Shaping a nanobody against a DUF7716 domain

How does a binder grip a surface where oily and aromatic side chains lie among acids, amides and histidines? Covering the nonpolar parts releases water, but any polar group buried along the way needs a new partner. That is the problem posed by this site, a stretch of helix and loop on the DUF7716 domain-containing protein of Pseudomonas agarici. Every structure here, and every gain, loss or tie, is a computational estimate rather than a measurement.

Target sequence: MKKYEKILDLIKENSKIQWDSAIFCNLKSWENEPENCEIIILEGDDELEDLGDIYNHIPKLALSLNVRQLLDIETLRSVIAAQNKVNPKSGVYDYVHAINHYREYDSFFELDPN

Starting nanobody: QVQLQESGGGLVQAGGSLRLSCAVSGITFSTAWMYWYRQAPGKQRELVAIIFASGGANYADSAKGRFTISRDNTKNTVYLQMDNLKPEDTAVYYCNAYYRAKHYWGQGTQVTVSS

Here is the predicted structure of the unmutated complex.
Amino acid sequence: MKKYEKILDLIKENSKIQWDSAIFCNLKSWENEPENCEIIILEGDDELEDLGDIYNHIPKLALSLNVRQLLDIETLRSVIAAQNKVNPKSGVYDYVHAINHYREYDSFFELDPN
Amino acid sequence: QVQLQESGGGLVQAGGSLRLSCAVSGITFSTAWMYWYRQAPGKQRELVAIIFASGGANYADSAKGRFTISRDNTKNTVYLQMDNLKPEDTAVYYCNAYYRAKHYWGQGTQVTVSS
């Protein structure tokens, strides 16, 4: 398990995260103040498949920390790459919007977000 | 309550220029993605340009080289400078903000380009 104080700290070091990891946060905090939302990384099956809620597929560590999955690490890397392609000068809020767009539409940002 | 108000539309001859403005209230403007869309009668609405929170811009092919999107975060305003206007640019132009995973729309401003 790893912790980051902010999403931007994770974005800067995303290449160091194990491929089989997932990104968790308090989703209400993400909605209200995404730039300052604490990020929890659960790493591999030992953490991700050690379930506390089998029906909803929620890890014990996520329940104890009151966090839910934002996205997996491979998806985050793809979102960052797509966002950097459309705006090489992307800042924290551009990455937040790109993450939110993917979560809502299950796709990357396009010129027609429809 | 979020409000977007477009202005600067009107009638212009082909080859002319217009500058559209969109004043925004009810959001933290500097953090939003801002868009211009347009819709001609009987056609689907199409994206013209986006300006990201960091200030980078991207354009639809029909707008590249002729239109410039910009923002002034001190005035909570996004602009569309339209140069070398053509009759096919005739449309209602809409401002849109993407903020906290929601799109907010203005009422639109009419641009009419006569030949």

Numbering runs sequentially along each chain, not by an antibody scheme. Each round mutates the binder and compares it with the parent, the best design so far.

1. Q: Suppose Y35V and A53P enter the binder. What happens to its binding?

A: It is predicted to weaken sharply, and no reliable complex emerges. In the parent, binder Y35 in CDR1 rests against target F109, and the backbone of A53 in CDR2 hydrogen-bonds to target D94. Valine has less reach, and proline has no backbone NH to donate. Either could matter, and the starting design stays the parent.

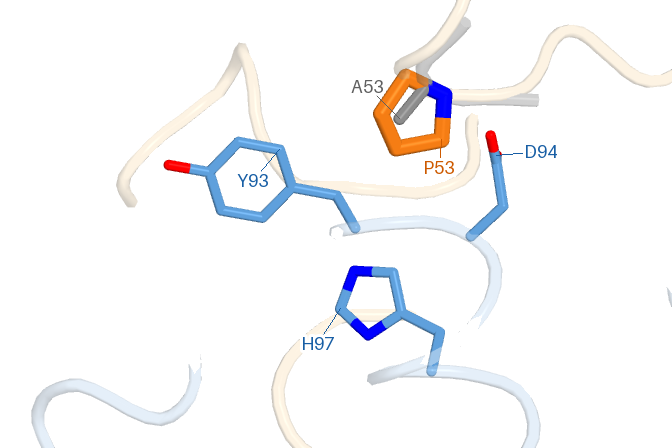
A53P near target Y93, D94 and H97, with the old side chain gray, the new one orange and target residues blue. Throughout, dashed lines are the polar contacts of just the one model drawn; the text follows the consensus of the predictions, so the two can differ.

2. Q: Would N58S with Y98G hurt the binder's grip?

A: Yes, the predicted grip is weaker. Binder S58 in CDR2 keeps the asparagine's contact with target L111 and adds a hydrogen bond to the backbone of target V86. In CDR3, G98 replaces a ring lying against target H97 with a backbone hydrogen bond. The lost ring may outweigh the new bonds, though the mutations are not separated.

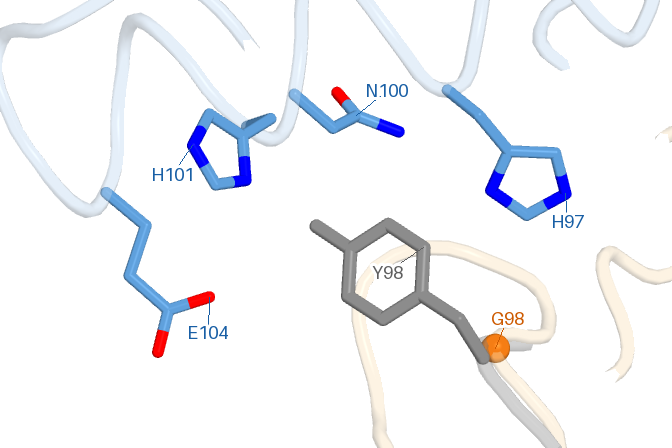
Y98G near target H97, N100, H101 and E104.

3. Q: Would you expect Y98K to help the binder engage?

A: No, it should hinder engagement severely, and the model finds no convincing pose. A flexible, charged lysine is probably a poor substitute for a flat ring against target H97.

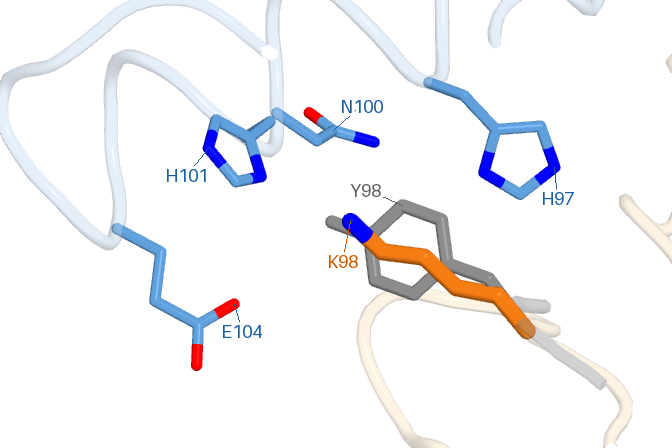
Y98K near target H97, N100, H101 and E104.

4. Q: Any binding benefit from Y98M with Y99A?

A: None; the pair is a large predicted liability, with no dependable placement on the target. Binder Y98 lies against target H97, while Y99 only grazes it. Methionine keeps some greasy bulk, but both rings disappear together, so neither loss can be singled out.

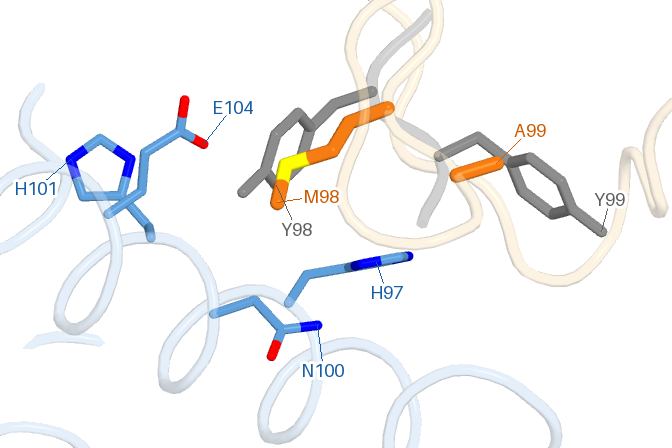
Y98M and Y99A near target H97, N100, H101 and E104.

5. Q: Does the S54Q, Y98W variant gain or lose affinity against the parent?

A: It loses a great deal of predicted affinity, and its pose is uncertain. Binder S54 in CDR2 hydrogen-bonds to target N87, D94 and the K89 backbone. Glutamine may not suit that geometry, or tryptophan may be too broad beside target H97; there are no trustworthy new contacts to decide between them.

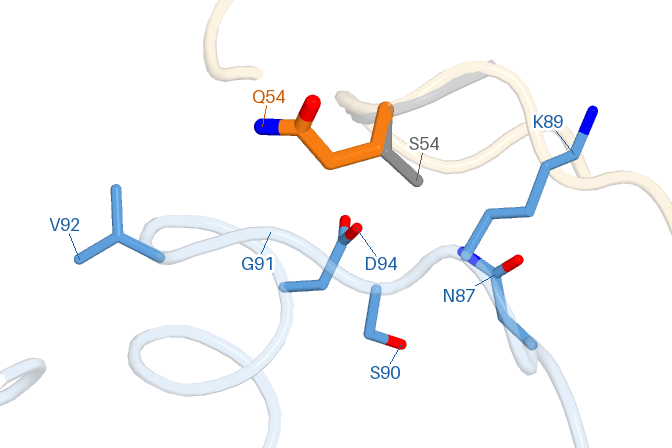
S54Q, laid onto the earlier design's pose, near target N87, K89, S90, G91 and D94.

6. Q: Is the interaction likely to be reinforced by W33Y with S54A?

A: No, it is likely to be badly undermined, with no credible complex. Binder W33 in CDR1 spans target Q83, D94, H97, A98 and F109, and hydrogen-bonds to D94. Tyrosine offers a smaller ring with its donor elsewhere, while alanine removes the hydroxyl of binder S54. The tryptophan's broad footprint makes it a suspect, without proof.

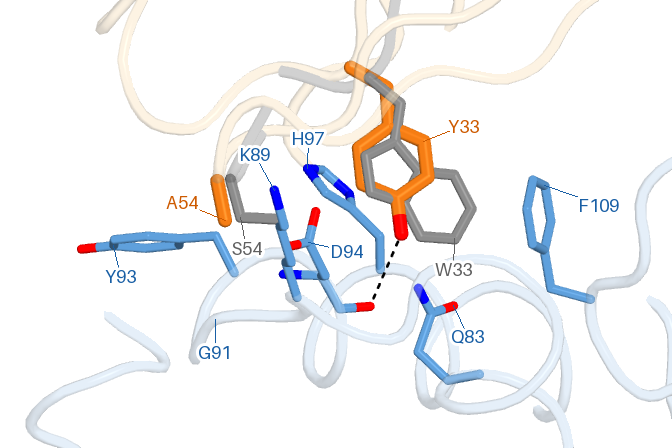
W33Y and S54A near target Q83, K89, D94, H97 and F109.

7. Q: Suppose we introduce N58Q. What happens to binding?

A: It likely improves. Binder N58 touches target L111, whereas the longer glutamine leans against target V86 and hydrogen-bonds to its backbone, which plausibly explains the gain. This variant becomes the parent.

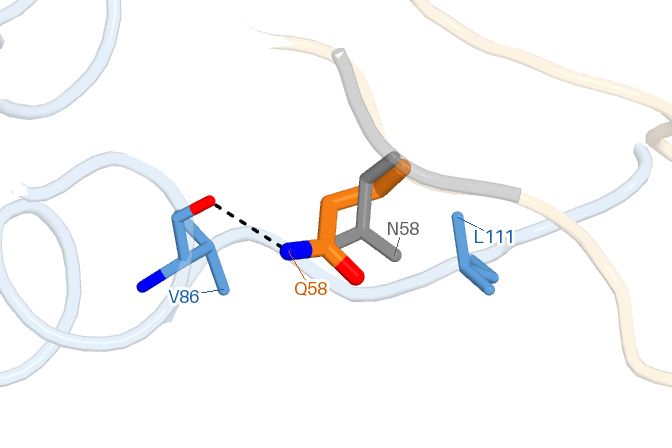
N58Q near target V86 and L111.

8. Q: Would Y35L with Q58N hurt the grip?

A: No, the predicted grip improves, and this becomes the parent. Binder L35 only brushes target F109, and binder Y98 shifts from target H97 onto F109 and hydrogen-bonds to target H101. The restored N58 regains target L111 while keeping the bond to the V86 backbone. Only Y35L now separates this design from the start, so leucine earns that gain, perhaps by leaving room around F109.

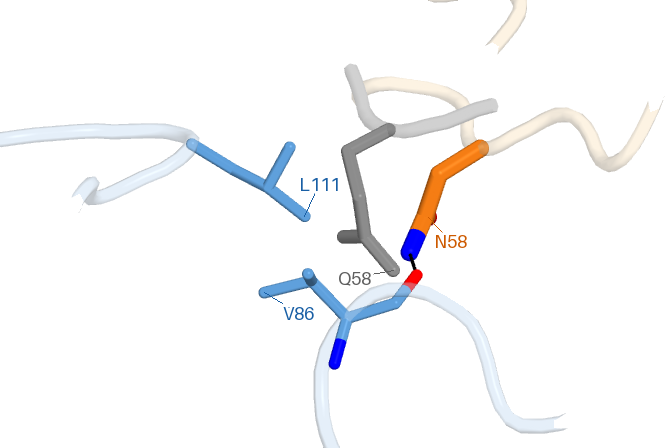
Q58N near target V86 and L111.

9. Q: Would you expect T31V with I50D to help engagement?

A: No, a severe setback is predicted. Binder V31 in CDR1 keeps the threonine's contact with target Y93 and its backbone bond to target H97. In CDR2, however, D50 gives up the isoleucine's contacts with target F109 and L111, and binder W33 loses hold of target Q83 and D94. A charge beside a nonpolar patch is the likelier cause.

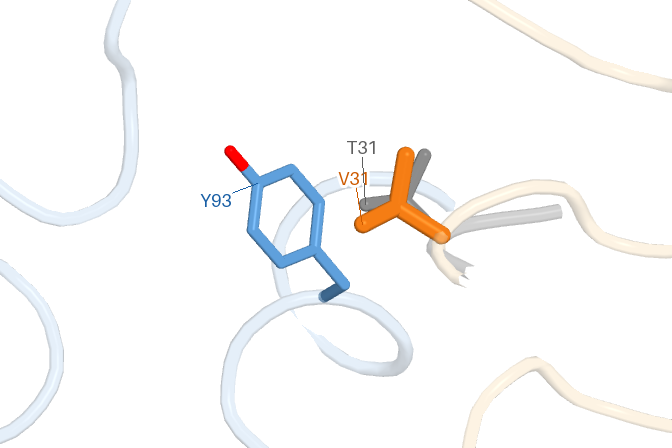
T31V near target Y93.

10. Q: Any binding benefit from A101L?

A: No predicted benefit, and no harm, so the parent stays. Binder A101 in CDR3 touches target E104 and makes a backbone hydrogen bond to target Y105. Leucine keeps E104 and reaches target N100 but loses that bond, apparently an even trade.

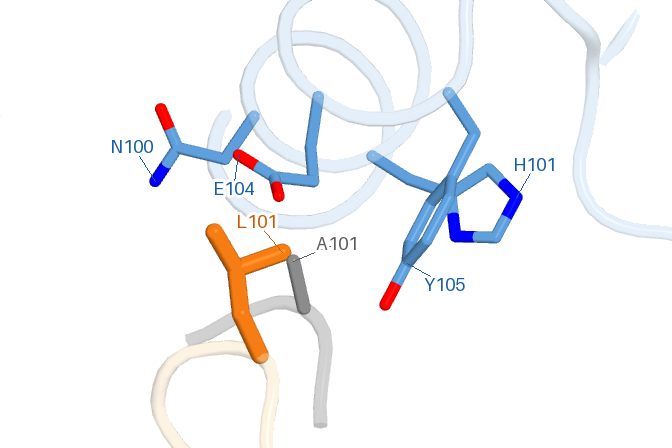
A101L near target N100, H101, E104 and Y105.

11. Q: Does the W33I, A101F variant gain or lose affinity?

A: Its computed affinity falls steeply, and no pose is convincing. Isoleucine can neither cover the tryptophan's footprint nor hydrogen-bond to target D94. Phenylalanine might also crowd target E104, but since leucine fits at binder position 101, suspicion leans toward losing W33.

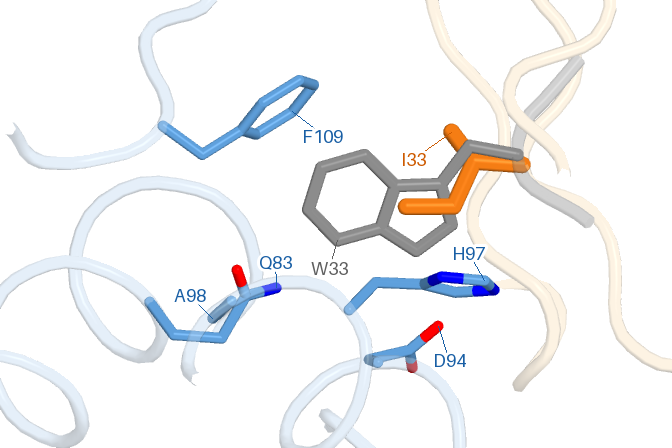
W33I near target Q83, D94, H97, A98 and F109.

12. Q: Is the interaction likely to be reinforced by T31I?

A: No, it is likely left as is, and the parent stands. Isoleucine still meets target Y93 and keeps the backbone bond to target H97, though binder I50 slips off target L111. The threonine hydroxyl seems dispensable, which adds to the suspicion on I50D in round 9.

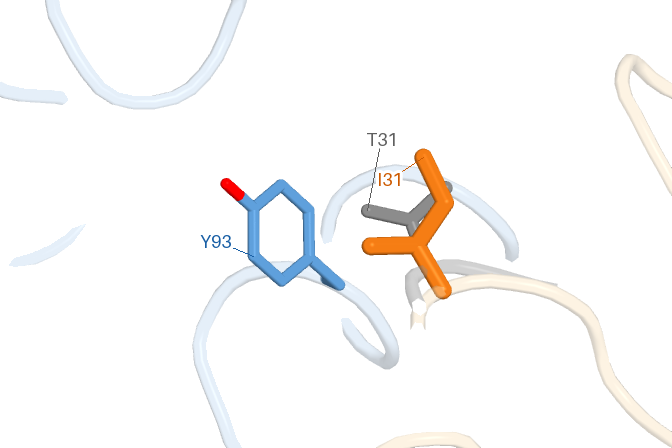
T31I near target Y93.

13. Q: Suppose we introduce R100H. What happens to binding?

A: Probably little change, so arginine stays. Binder R100 in CDR3 only skims target E31 and H97, and histidine skims H97 alone. So light a contact presumably leaves little to lose.

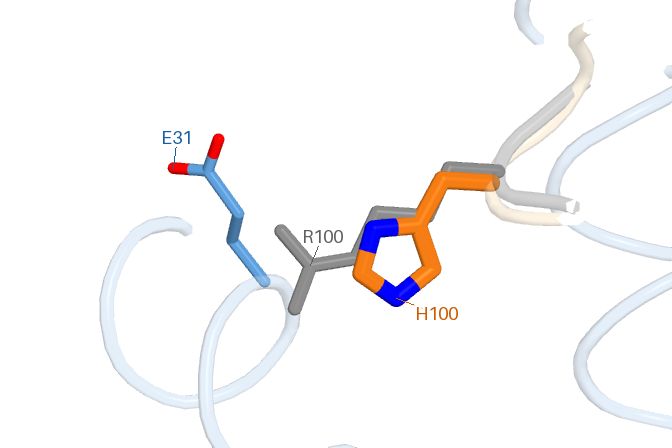
R100H near target E31.

14. Q: Would Y99R hurt the grip?

A: No, predicted binding holds steady, and the parent is retained. Arginine lies more fully against target H97 than tyrosine does, and binder F52 picks up target D94. Extra contact need not mean a better design.

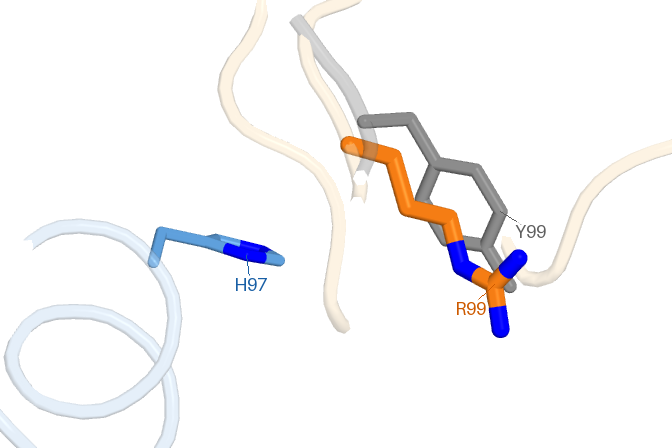
Y99R near target H97.

15. Q: Would you expect S54L to help engagement?

A: No, modelled engagement seems unaffected, so serine stays. Leucine gives up the side-chain hydrogen bonds to target N87, K89 and D94, but keeps the backbone bond to D94 and settles against target G91. Binder L35 and L47 also close on target F109 as Y98 leaves it. Packing may compensate, and losing the hydroxyl alone seems insufficient to explain rounds 5 and 6.

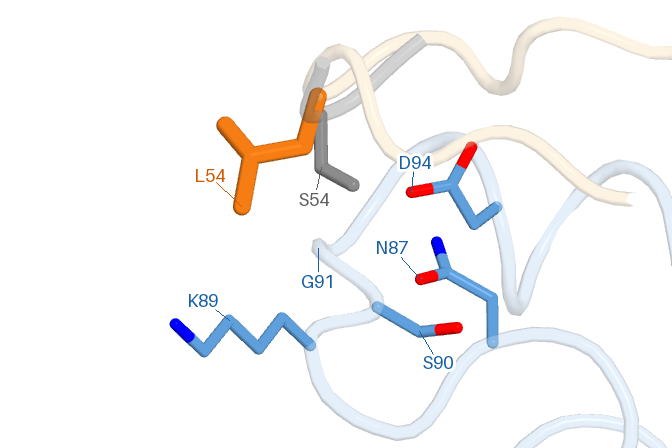
S54L near target N87, K89, S90, G91 and D94.

16. Q: Any binding benefit from S54A with Y98K?

A: None; the pair is a predicted liability. Binder A54 touches target S90 and keeps only its backbone bond to target D94. Binder K98 moves to target H97, abandoning the tyrosine's contacts with target H101 and F109, while binder A101 loses target E104 and Y105. Rounds 3 and 15 point toward the lysine, though this round does not isolate it.

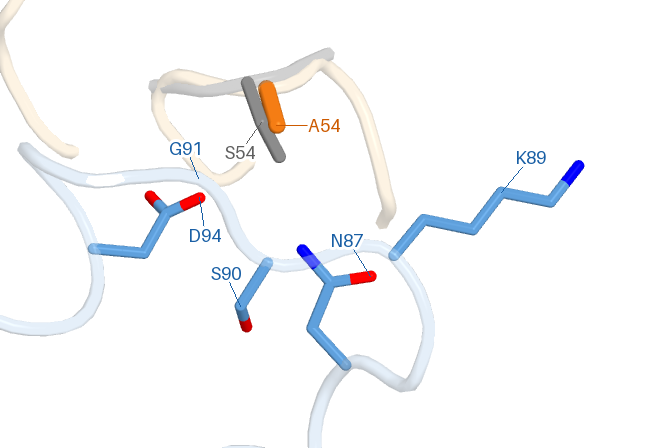
S54A near target N87, K89, S90, G91 and D94.

17. Q: Does the M34I, L35Y variant gain or lose affinity?

A: It loses heavily in the prediction. Binder position 34 makes no lasting target contact with either side chain. The returning Y35 presses on target F109, while binder Y98 loses target F109 and H101, and framework D61 comes near the like-charged target D112. This fits round 8's preference for leucine, although M34I could be disturbing the binder's core.

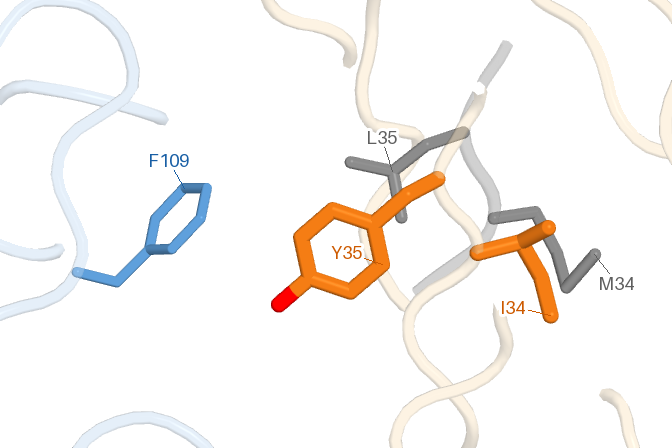
L35Y and M34I near target F109.

18. Q: Is the interaction likely to be reinforced by G56P with Y99N?

A: Yes, it is likely reinforced, and both mutations pass into the new parent. Binder G56 in CDR2 hardly reaches target N87, whereas proline sits against it and may stiffen the loop. Binder N99 grazes target H97 much as tyrosine does. The contacts suggest the proline, but the gain belongs to the pair.

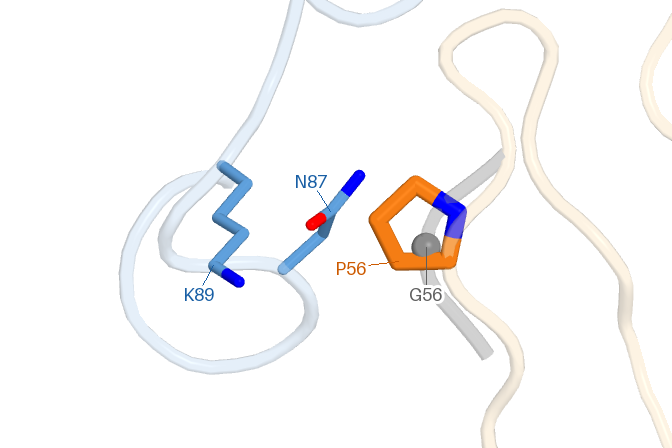
G56P near target N87 and K89.

19. Q: Suppose we introduce Y98F. What happens to binding?

A: It likely improves, and the mutation is kept. Without the hydroxyl, the ring loses its hydrogen bond to target H101 and leaves target F109 to nestle against target H97, N100 and H101. Binder L35 and L47 take up F109, although binder A101 loses target E104 and Y105. Phenylalanine probably keeps a useful flat face without a polar tip to satisfy.

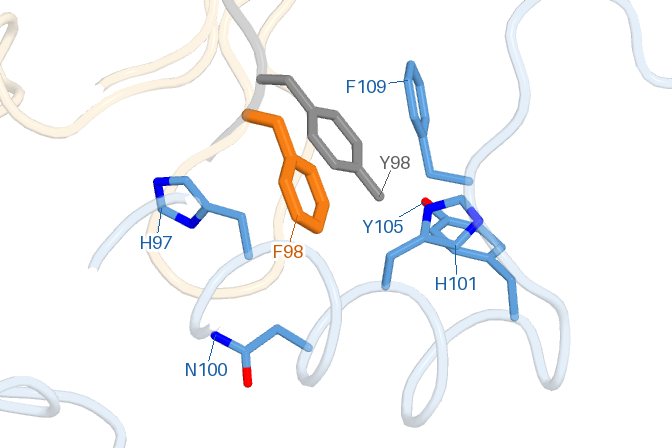
Y98F near target H97, N100, H101, Y105 and F109.

The best design carries Y35L, G56P, Y98F and Y99N. It is predicted to bind far better than the start, with a confidently modelled interface.

Final nanobody: QVQLQESGGGLVQAGGSLRLSCAVSGITFSTAWMLWYRQAPGKQRELVAIIFASGPANYADSAKGRFTISRDNTKNTVYLQMDNLKPEDTAVYYCNAFNRAKHYWGQGTQVTVSS

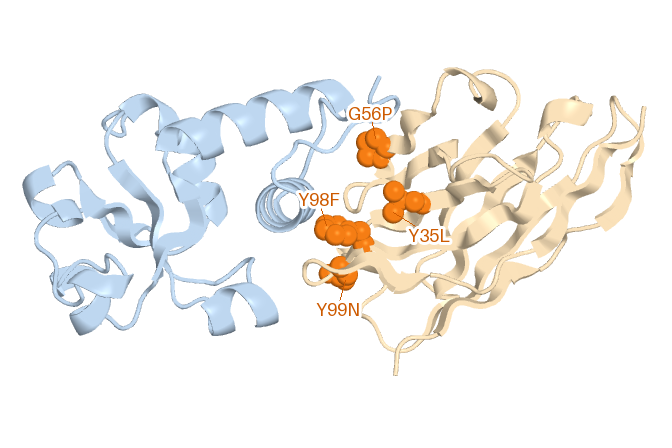
The whole final complex, with the target pale blue, the binder pale orange and side chains that differ from the start as orange spheres.

So what does this target want? The predictions favor tryptophan at binder position 33, spanning target Q83 to F109 and hydrogen-bonding to D94, and phenylalanine at 98, against target H97, N100 and H101. They favor nonpolar cover for target F109 and L111 from binder L35, L47, I50 and F52, with leucine preferred to tyrosine at 35. In CDR2, they favor keeping the backbone bonds from binder 53 and 54 to target D94, an amide at 58 reaching the target's V86 backbone, and proline at 56, tested only alongside N99.

Binder positions 31, 54, 99, 100 and 101 each tolerate a substitution with little predicted change. The predictions argue against lysine at 98 and, less directly because these mutations come in pairs, against replacing W33, removing the ring at 98, or placing an acid at 50 or a proline at 53.